The target is an IS30-like transposase helix-turn-helix domain protein from Eubacteriales. Its site combines helical surface with neighbouring loops, presenting aromatic and charged side chains to an antibody Fv.

Target sequence: MSKRHLMLKDRMELERLYGKGFGAAEIATKLKVHRSTVYNELKRGDTGEMDENGRFGYSAELAQQRLLENYRQRRTARA

Starting Fv: VH: QVQLVQSGAEVKKPGSSVKVSCKASGYTFIDYVIHWVRQAPGQGLEWMGEIYPYHIMIDYNQRFKGRVTITADESTSTAYMELSSLRSEDTAVYYCARGLEDAPLVLGIWGQGTLVTVSS VL: DIVMTQTPLSLSVTPGQPASISCRSSQSLVDIDGDTDLHWYLQKPGQSPQLLIYEVSNRYSGVPDRFSGSGSGTDFTLKISRVEAEDVGVYYCMQTNEVPDTFGQGTKLEIK

Predicted structure:
Amino acid sequence: MSKRHLMLKDRMELERLYGKGFGAAEIATKLKVHRSTVYNELKRGDTGEMDENGRFGYSAELAQQRLLENYRQRRTARA
Amino acid sequence: QVQLVQSGAEVKKPGSSVKVSCKASGYTFIDYVIHWVRQAPGQGLEWMGEIYPYHIMIDYNQRFKGRVTITADESTSTAYMELSSLRSEDTAVYYCARGLEDAPLVLGIWGQGTLVTVSS
Amino acid sequence: DIVMTQTPLSLSVTPGQPASISCRSSQSLVDIDGDTDLHWYLQKPGQSPQLLIYEVSNRYSGVPDRFSGSGSGTDFTLKISRVEAEDVGVYYCMQTNEVPDTFGQGTKLEIK
């Protein structure tokens, strides 16, 4: 597959950049992904709590956990 | 049932500003990216910018940066586009549009359009 | 900015006949994640634009299967297998690969 997938370390870098107050276009450039991927990833790791910049937060750990839960559920459904 | 309803037509003088509203209903407003697109009479479509209200993420077409301001108000489920220092070539129909759930840059739902006429 | 060039700019079609609209981009629309960021819209007379096809070939919900999209890289095609009266309007391709997002100049489809 030619698509680049975010690894945990990419999510941690997204969390760091987002925590510094960067916007979607700049995060996308720094991570070398498309800006639609940034939008979708912010949804995946949404904490539901306000961060220091007055924006709803993003957690790399939570995003990774939700990805793994989705994968586990698909494997269970196939059994 | 998903709708974007825009404010009414406006007639403006050169040098003034206009602020167009886009009220969303039938979905969770802050979860979707809202785009602004304009169309001059008899012309094609021009993307102006976008906002993701939940995370307050905004991008502009650089052609308009400095004159365009895009905002959102969660409490009223309303997005706004303000264009300043108006000129006659800004006469156009202004549309808001909403992205798809997993394809935020694909414009699935459109407002009815707002005609802004700039005349001296 | 990515320039989107549509051909033809206008076409007149007898009902029931096929129609084909070309869209060419000034650079590849394959993004760094491997998606191709090309979409098609229809603006019927007096209406707002409506989404037809996204990411080259995916029909949006409710779009009839007589509409299909194809292409790759820089060359894309929208086809209507059998044109109906309700298909009249202006068709636009749009790229979302690189900011600013840009549209083609439009192709007006009329019924003979």

All structures and binding outcomes here come from computational prediction, not measurement. Antibody residues carry H: for heavy chain or L: for light, target residues have no prefix, and numbering is sequential along each chain. Each round starts from the best design so far, the template.

We begin with H:Glu101 to Ala in CDR-H3, and predicted affinity falls. This residue hydrogen bonds to Lys43 through its backbone, which alanine still does, and H:Asp59 even gains a bond to the Ala25 backbone. The contacts don't explain the loss.

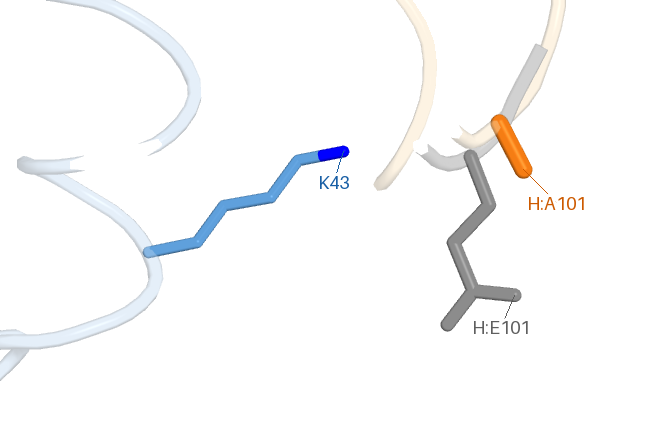
H:Glu101 to Ala beside Lys43, with the old side chain gray, the new one orange and the target blue. These views use one predicted model apiece and draw its polar contacts as dashes; the text counts only contacts that most of the models share.

H:Glu50 to Gln, in CDR-H2, ranks far worse. The glutamate forms a salt bridge with Arg35 and both hydrogen bonds to and rests against Tyr39, one helical turn along. Glutamine leaves no reliably modelled complex. Since it is similar in size but neutral, the lost charge is the likely cause.

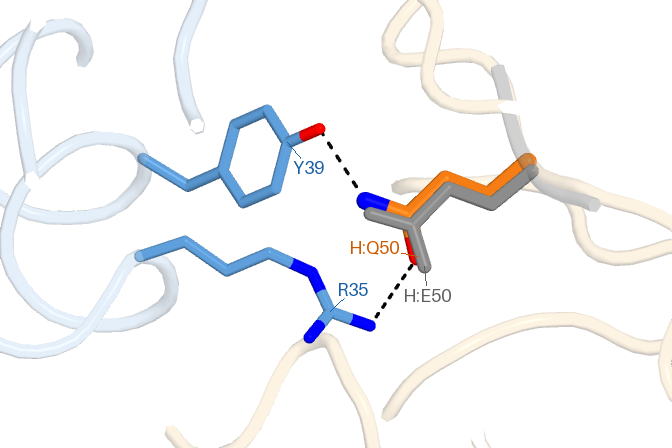
H:Glu50 to Gln, with Arg35 and Tyr39.

Pairing H:His55 to Lys with H:Pro104 to Ser gives a much lower predicted affinity. The CDR-H2 histidine nestles among Tyr18, Leu42 and Phe56, hydrogen bonding to Tyr18 and the Phe56 backbone, while the CDR-H3 proline lies against Ser36 and Tyr39. The variant cannot be placed with confidence, and either change could be responsible.

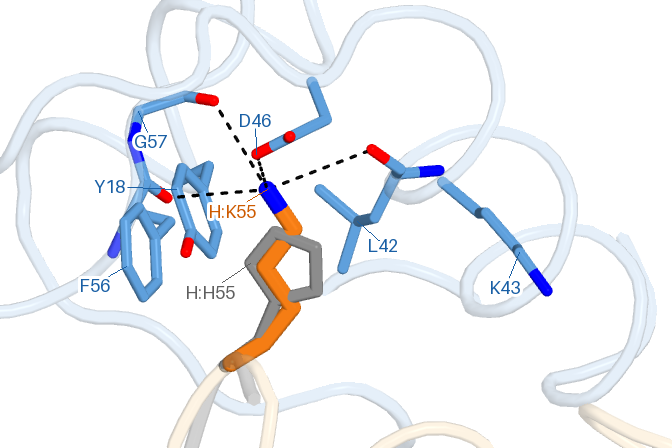
H:His55 to Lys among Tyr18, Leu42 and Phe56.

With H:Val33 to Tyr and H:Asp102 to Thr, the Fv is expected to be a far weaker binder. The CDR-H1 valine sits against Tyr39, whereas the CDR-H3 aspartate only grazes Asn40. A tyrosine ring may be too bulky in the valine's place, but the changes are untested separately and the new arrangement is uncertain.

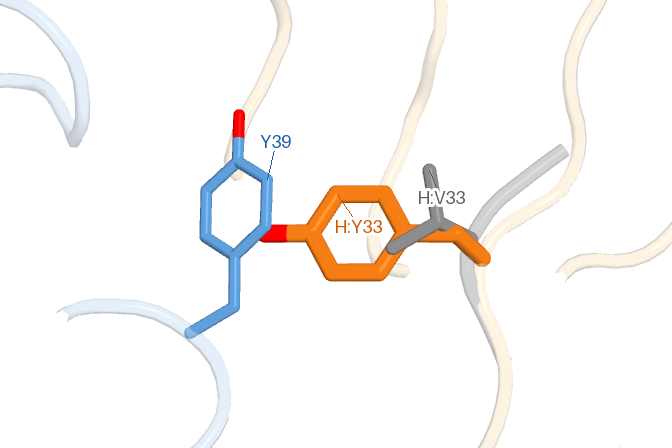
H:Val33 to Tyr next to Tyr39.

In CDR-L1, L:Asp35 to Gln leaves predicted affinity about the same. The salt bridge to Lys3 disappears, and glutamine finds no lasting partner. That ion pair, near the target's N-terminus, apparently contributes little. The template keeps its aspartate.

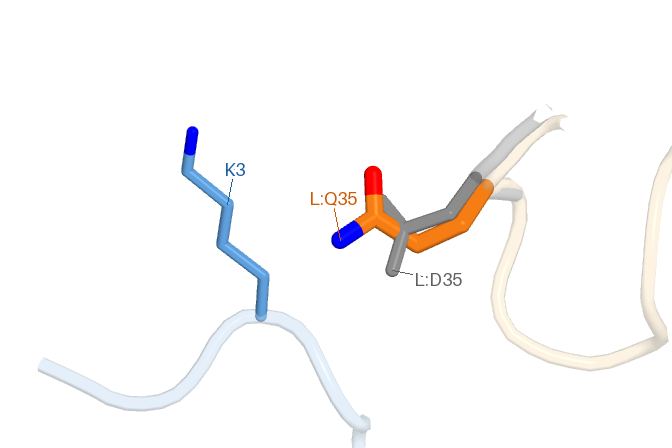
L:Asp35 to Gln near Lys3.

H:Tyr54 to Asp, in CDR-H2, also ranks about level and is not adopted. Tyrosine hydrogen bonds to Asp46 and leans on it and on Phe56, both loop residues. Aspartate brings a like charge close to Asp46, and H:Tyr52 loses touch with Lys43. Contact with Phe56 persists, however, and a new backbone-to-backbone hydrogen bond with it may offset those costs.

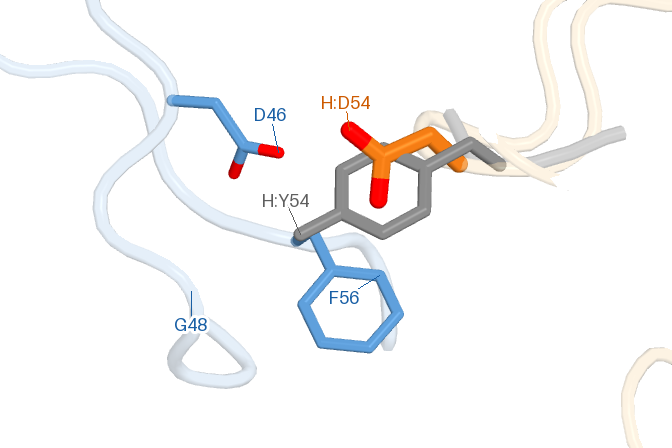
H:Tyr54 to Asp, with Asp46, Gly48 and Phe56.

Combining H:Tyr54 to Ile and H:Met57 to Ile lowers predicted affinity. H:Ile54 stays against Asp46 and Phe56 but trades the Asp46 hydrogen bond for the backbone bond to Phe56. H:Ile57 retains Tyr18, Gly23 and Ala24 while exchanging Leu42 for Tyr39, and H:Asp59 gains a hydrogen bond to Tyr39. Methionine's longer reach may matter, though this round cannot isolate it.

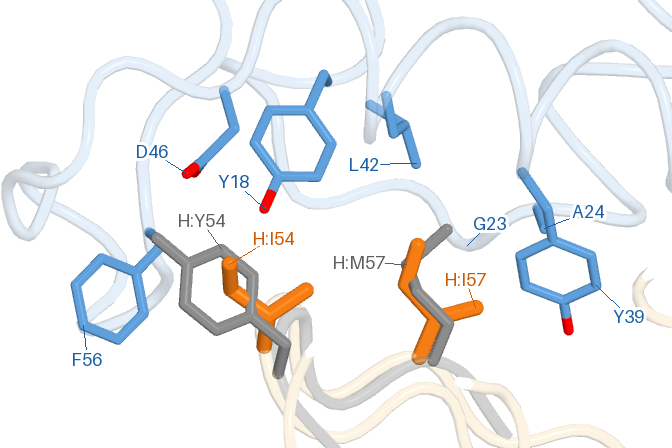
H:Met57 to Ile and H:Tyr54 to Ile, with Tyr18, Tyr39, Leu42, Asp46 and Phe56.

The next round, H:Leu105 to Asp with L:Ile32 to Met, ranks lower. The CDR-H3 leucine covers Arg35, Ser36 and Tyr39, and the CDR-L1 isoleucine touches Lys32 and Val33. No dependable binding mode emerges. Burying a carboxylate in place of leucine could be costly even near an arginine, but the methionine may contribute too.

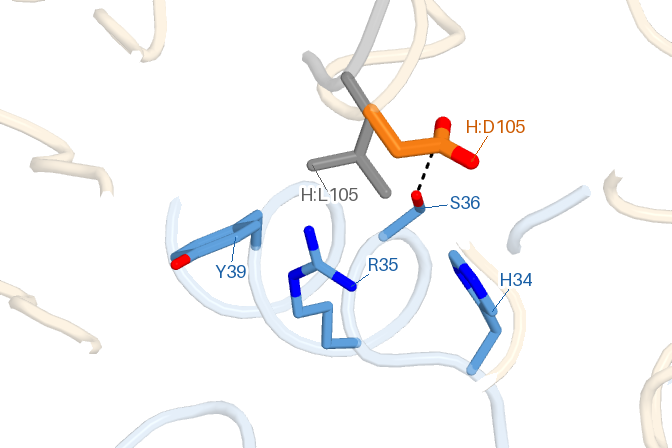
H:Leu105 to Asp facing His34, Arg35, Ser36 and Tyr39.

Changing H:Tyr52 to Asp, H:Asp59 to Met and H:Leu105 to Gln together is expected to give a weaker binder. In the template, H:Tyr52 lies against Tyr39 and Lys43, while H:Asp59 just brushes Ala24, Ala25 and Tyr39. The variant's contacts are unresolved. Plausibly, polar replacements for the tyrosine and leucine strip hydrophobic cover from Tyr39.

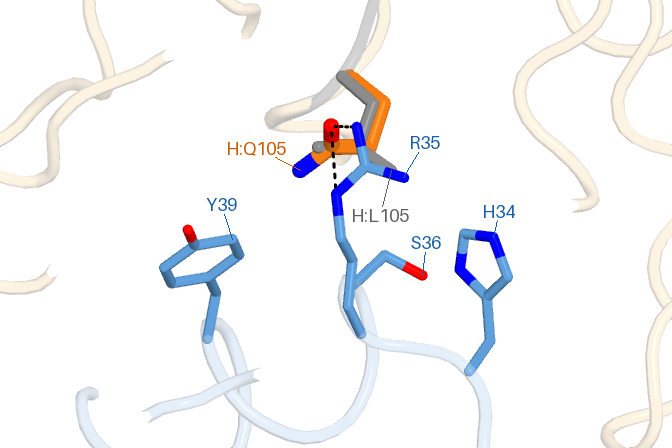
H:Leu105 to Gln beside Arg35, Ser36 and Tyr39.

Back in CDR-L1, L:Asp33 to Asn with L:Asp37 to Tyr raises predicted affinity. L:Tyr37 packs against His34, which the aspartate hardly reached. L:Asn33 gives up hydrogen bonds to Thr37 and the His34 backbone, only skimming Arg4 and Thr37. L:Ile32 also loses Val33, and L:Asp35 its bridge to Lys3. The new aromatic contact may outweigh these losses, but credit belongs to the pair, and both enter the template.

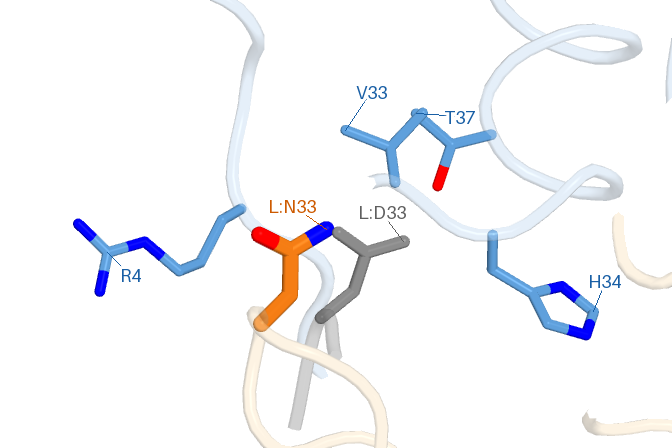
L:Asp33 to Asn, with Arg4, Val33, His34 and Thr37.

On this template, H:Glu50 to Asp makes predicted affinity fall steeply, with no trustworthy placement of the Fv. The charge survives, but a side chain one carbon shorter probably cannot engage Arg35 and Tyr39 as glutamate does. Taken with the glutamine result, this suggests that both charge and length matter.

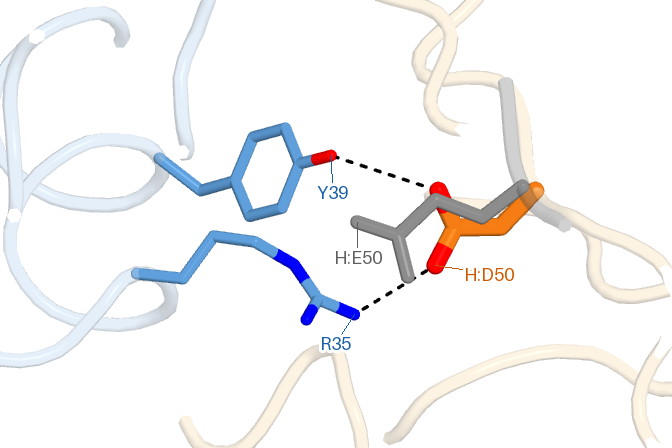
H:Glu50 to Asp beside Arg35 and Tyr39.

H:Tyr54 to Asp returns alongside L:Tyr37 to Gly, and the design ranks far lower. The rings that met Asp46, Phe56 and His34 are gone, and the complex is poorly defined. The heavy-chain change made little difference on the earlier template, so suspicion falls on glycine, which offers His34 no side chain and may loosen CDR-L1.

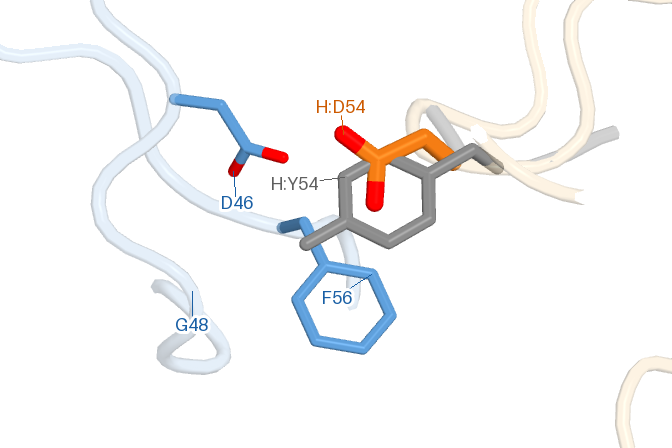
H:Tyr54 to Asp near Asp46, Gly48 and Phe56.

H:Tyr54 to Arg ranks higher and joins the template. Arginine keeps the packing with Asp46 and Phe56, forms a salt bridge to Asp46 and makes the backbone bond to Phe56. H:His55 gains a hydrogen bond to Asp46, while H:Tyr52 loses Lys43. Aspartate and isoleucine make that backbone bond too, so the advantage probably lies in the new interactions with Asp46, although the level result for aspartate alone suggests that a positive charge is optional.

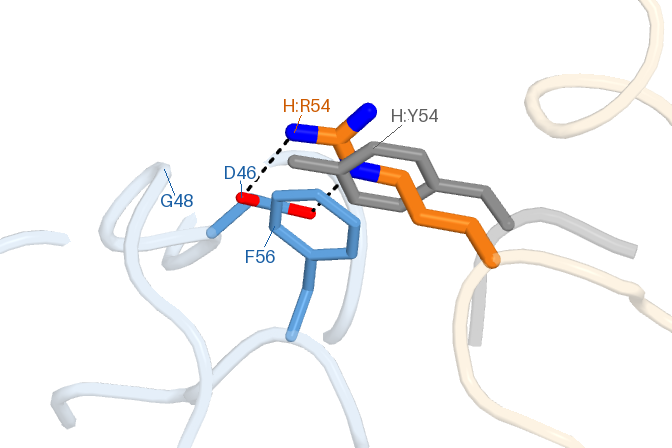
H:Tyr54 to Arg, with Asp46, Gly48 and Phe56.

H:Leu105 to Arg, in CDR-H3, ranks much worse. Leucine rests on Arg35, Ser36 and Tyr39, whereas the arginine variant yields no convincing complex. A long, positively charged side chain would likely crowd this patch and repel Arg35. Aspartate and glutamine here also belong to poorer designs, which fits a preference for a nonpolar residue.

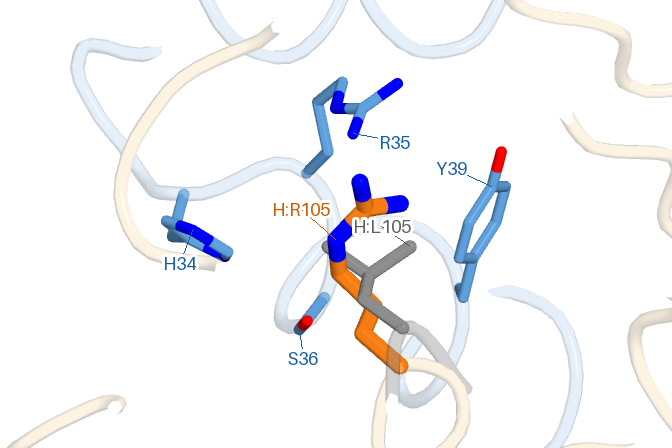
H:Leu105 to Arg, with His34, Arg35, Ser36 and Tyr39.

After H:Arg54 to Gln and H:His55 to Leu, predicted affinity is far lower. The modelled interface is too uncertain to read, but glutamine cannot form the Asp46 salt bridge, and leucine cannot supply histidine's side-chain hydrogen bonds. Both rounds that replace this histidine fare badly, though neither changes it alone.

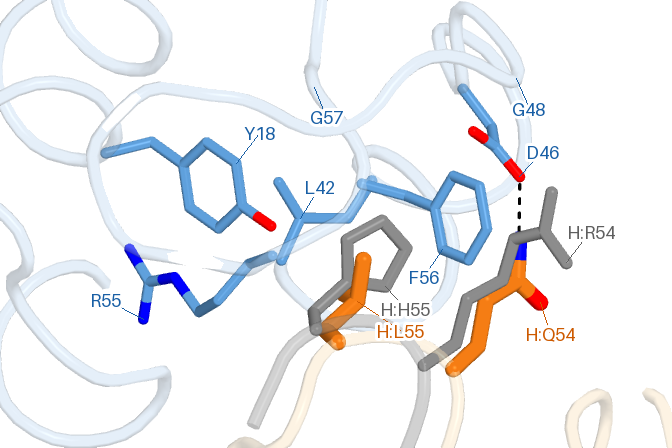
H:His55 to Leu and H:Arg54 to Gln, with Tyr18, Leu42, Asp46 and Phe56.

Together, H:Tyr52 to Leu, H:Pro104 to Ala and L:Val99 to Ile are expected to make a stronger binder, and all three are kept. H:Leu52 and H:Ala104 both stay against Tyr39, though the alanine lacks proline's contact with Ser36. In CDR-L3, L:Ile99 meets Ala25 instead of Arg35. Elsewhere, H:Leu105 loses Ser36 and L:Asn33 its packing against Arg4, while H:Asp59 settles onto Ala24 and hydrogen bonds to the Ala24 and Ala25 backbones. A closer fit at those alanines may explain the gain, but no single change can be credited.

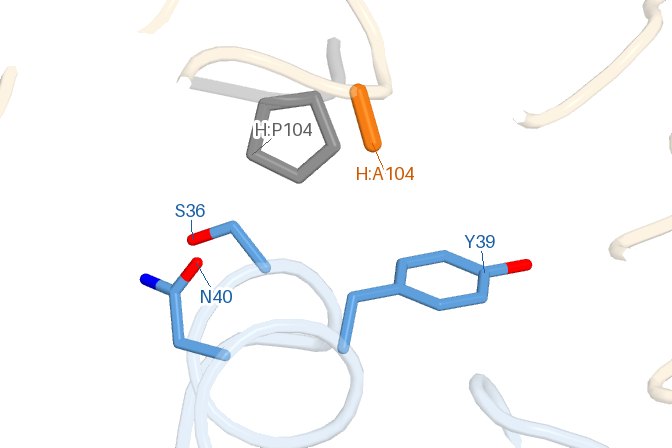
H:Pro104 to Ala, with Ser36, Tyr39 and Asn40.

This last template is the best design overall, ranking far better than the start, with a confidently predicted interface.

Final Fv: VH: QVQLVQSGAEVKKPGSSVKVSCKASGYTFIDYVIHWVRQAPGQGLEWMGEILPRHIMIDYNQRFKGRVTITADESTSTAYMELSSLRSEDTAVYYCARGLEDAALVLGIWGQGTLVTVSS VL: DIVMTQTPLSLSVTPGQPASISCRSSQSLVDINGDTYLHWYLQKPGQSPQLLIYEVSNRYSGVPDRFSGSGSGTDFTLKISRVEAEDVGVYYCMQTNEIPDTFGQGTKLEIK

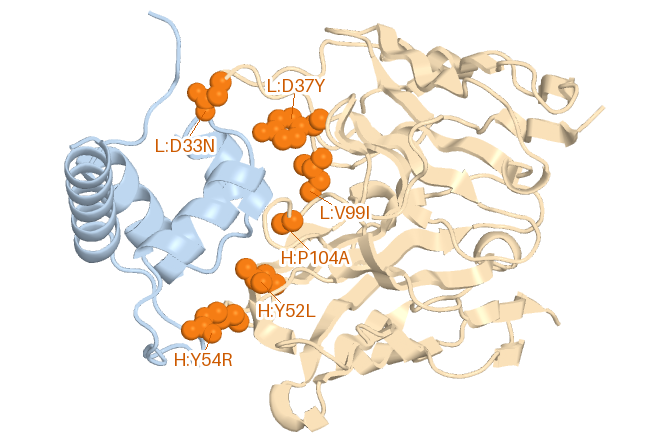
The whole final complex, with the target pale blue, the Fv pale orange and side chains that differ from the start as orange spheres.

The predictions favor a binder built around Arg35 and Tyr39. H:Glu50 engages both and appears to need its charge and its length, while L:Asp101, never varied, adds another salt bridge to Arg35. Small to medium nonpolar side chains suit the surroundings of Tyr39, as in H:Val33, H:Leu52, H:Ala104 and H:Leu105. Toward Tyr18, Leu42 and Phe56, the better designs retain the hydrogen-bonding ring of H:His55 and the flexible H:Met57, with positively charged H:Arg54 facing Asp46 and H:Asp59 bonding to the Ala24 and Ala25 backbones. On the light chain, they carry aromatic L:Tyr37 against His34, paired with neutral L:Asn33, while the Lys3 salt bridge seems dispensable.

The predictions most clearly argue against shortening or neutralizing H:Glu50 and against replacing H:Leu105 with arginine. On the weaker evidence of combined changes, they also disfavor other polar substitutes for H:Leu105, enlarging H:Val33, replacing H:His55 and removing the ring of L:Tyr37.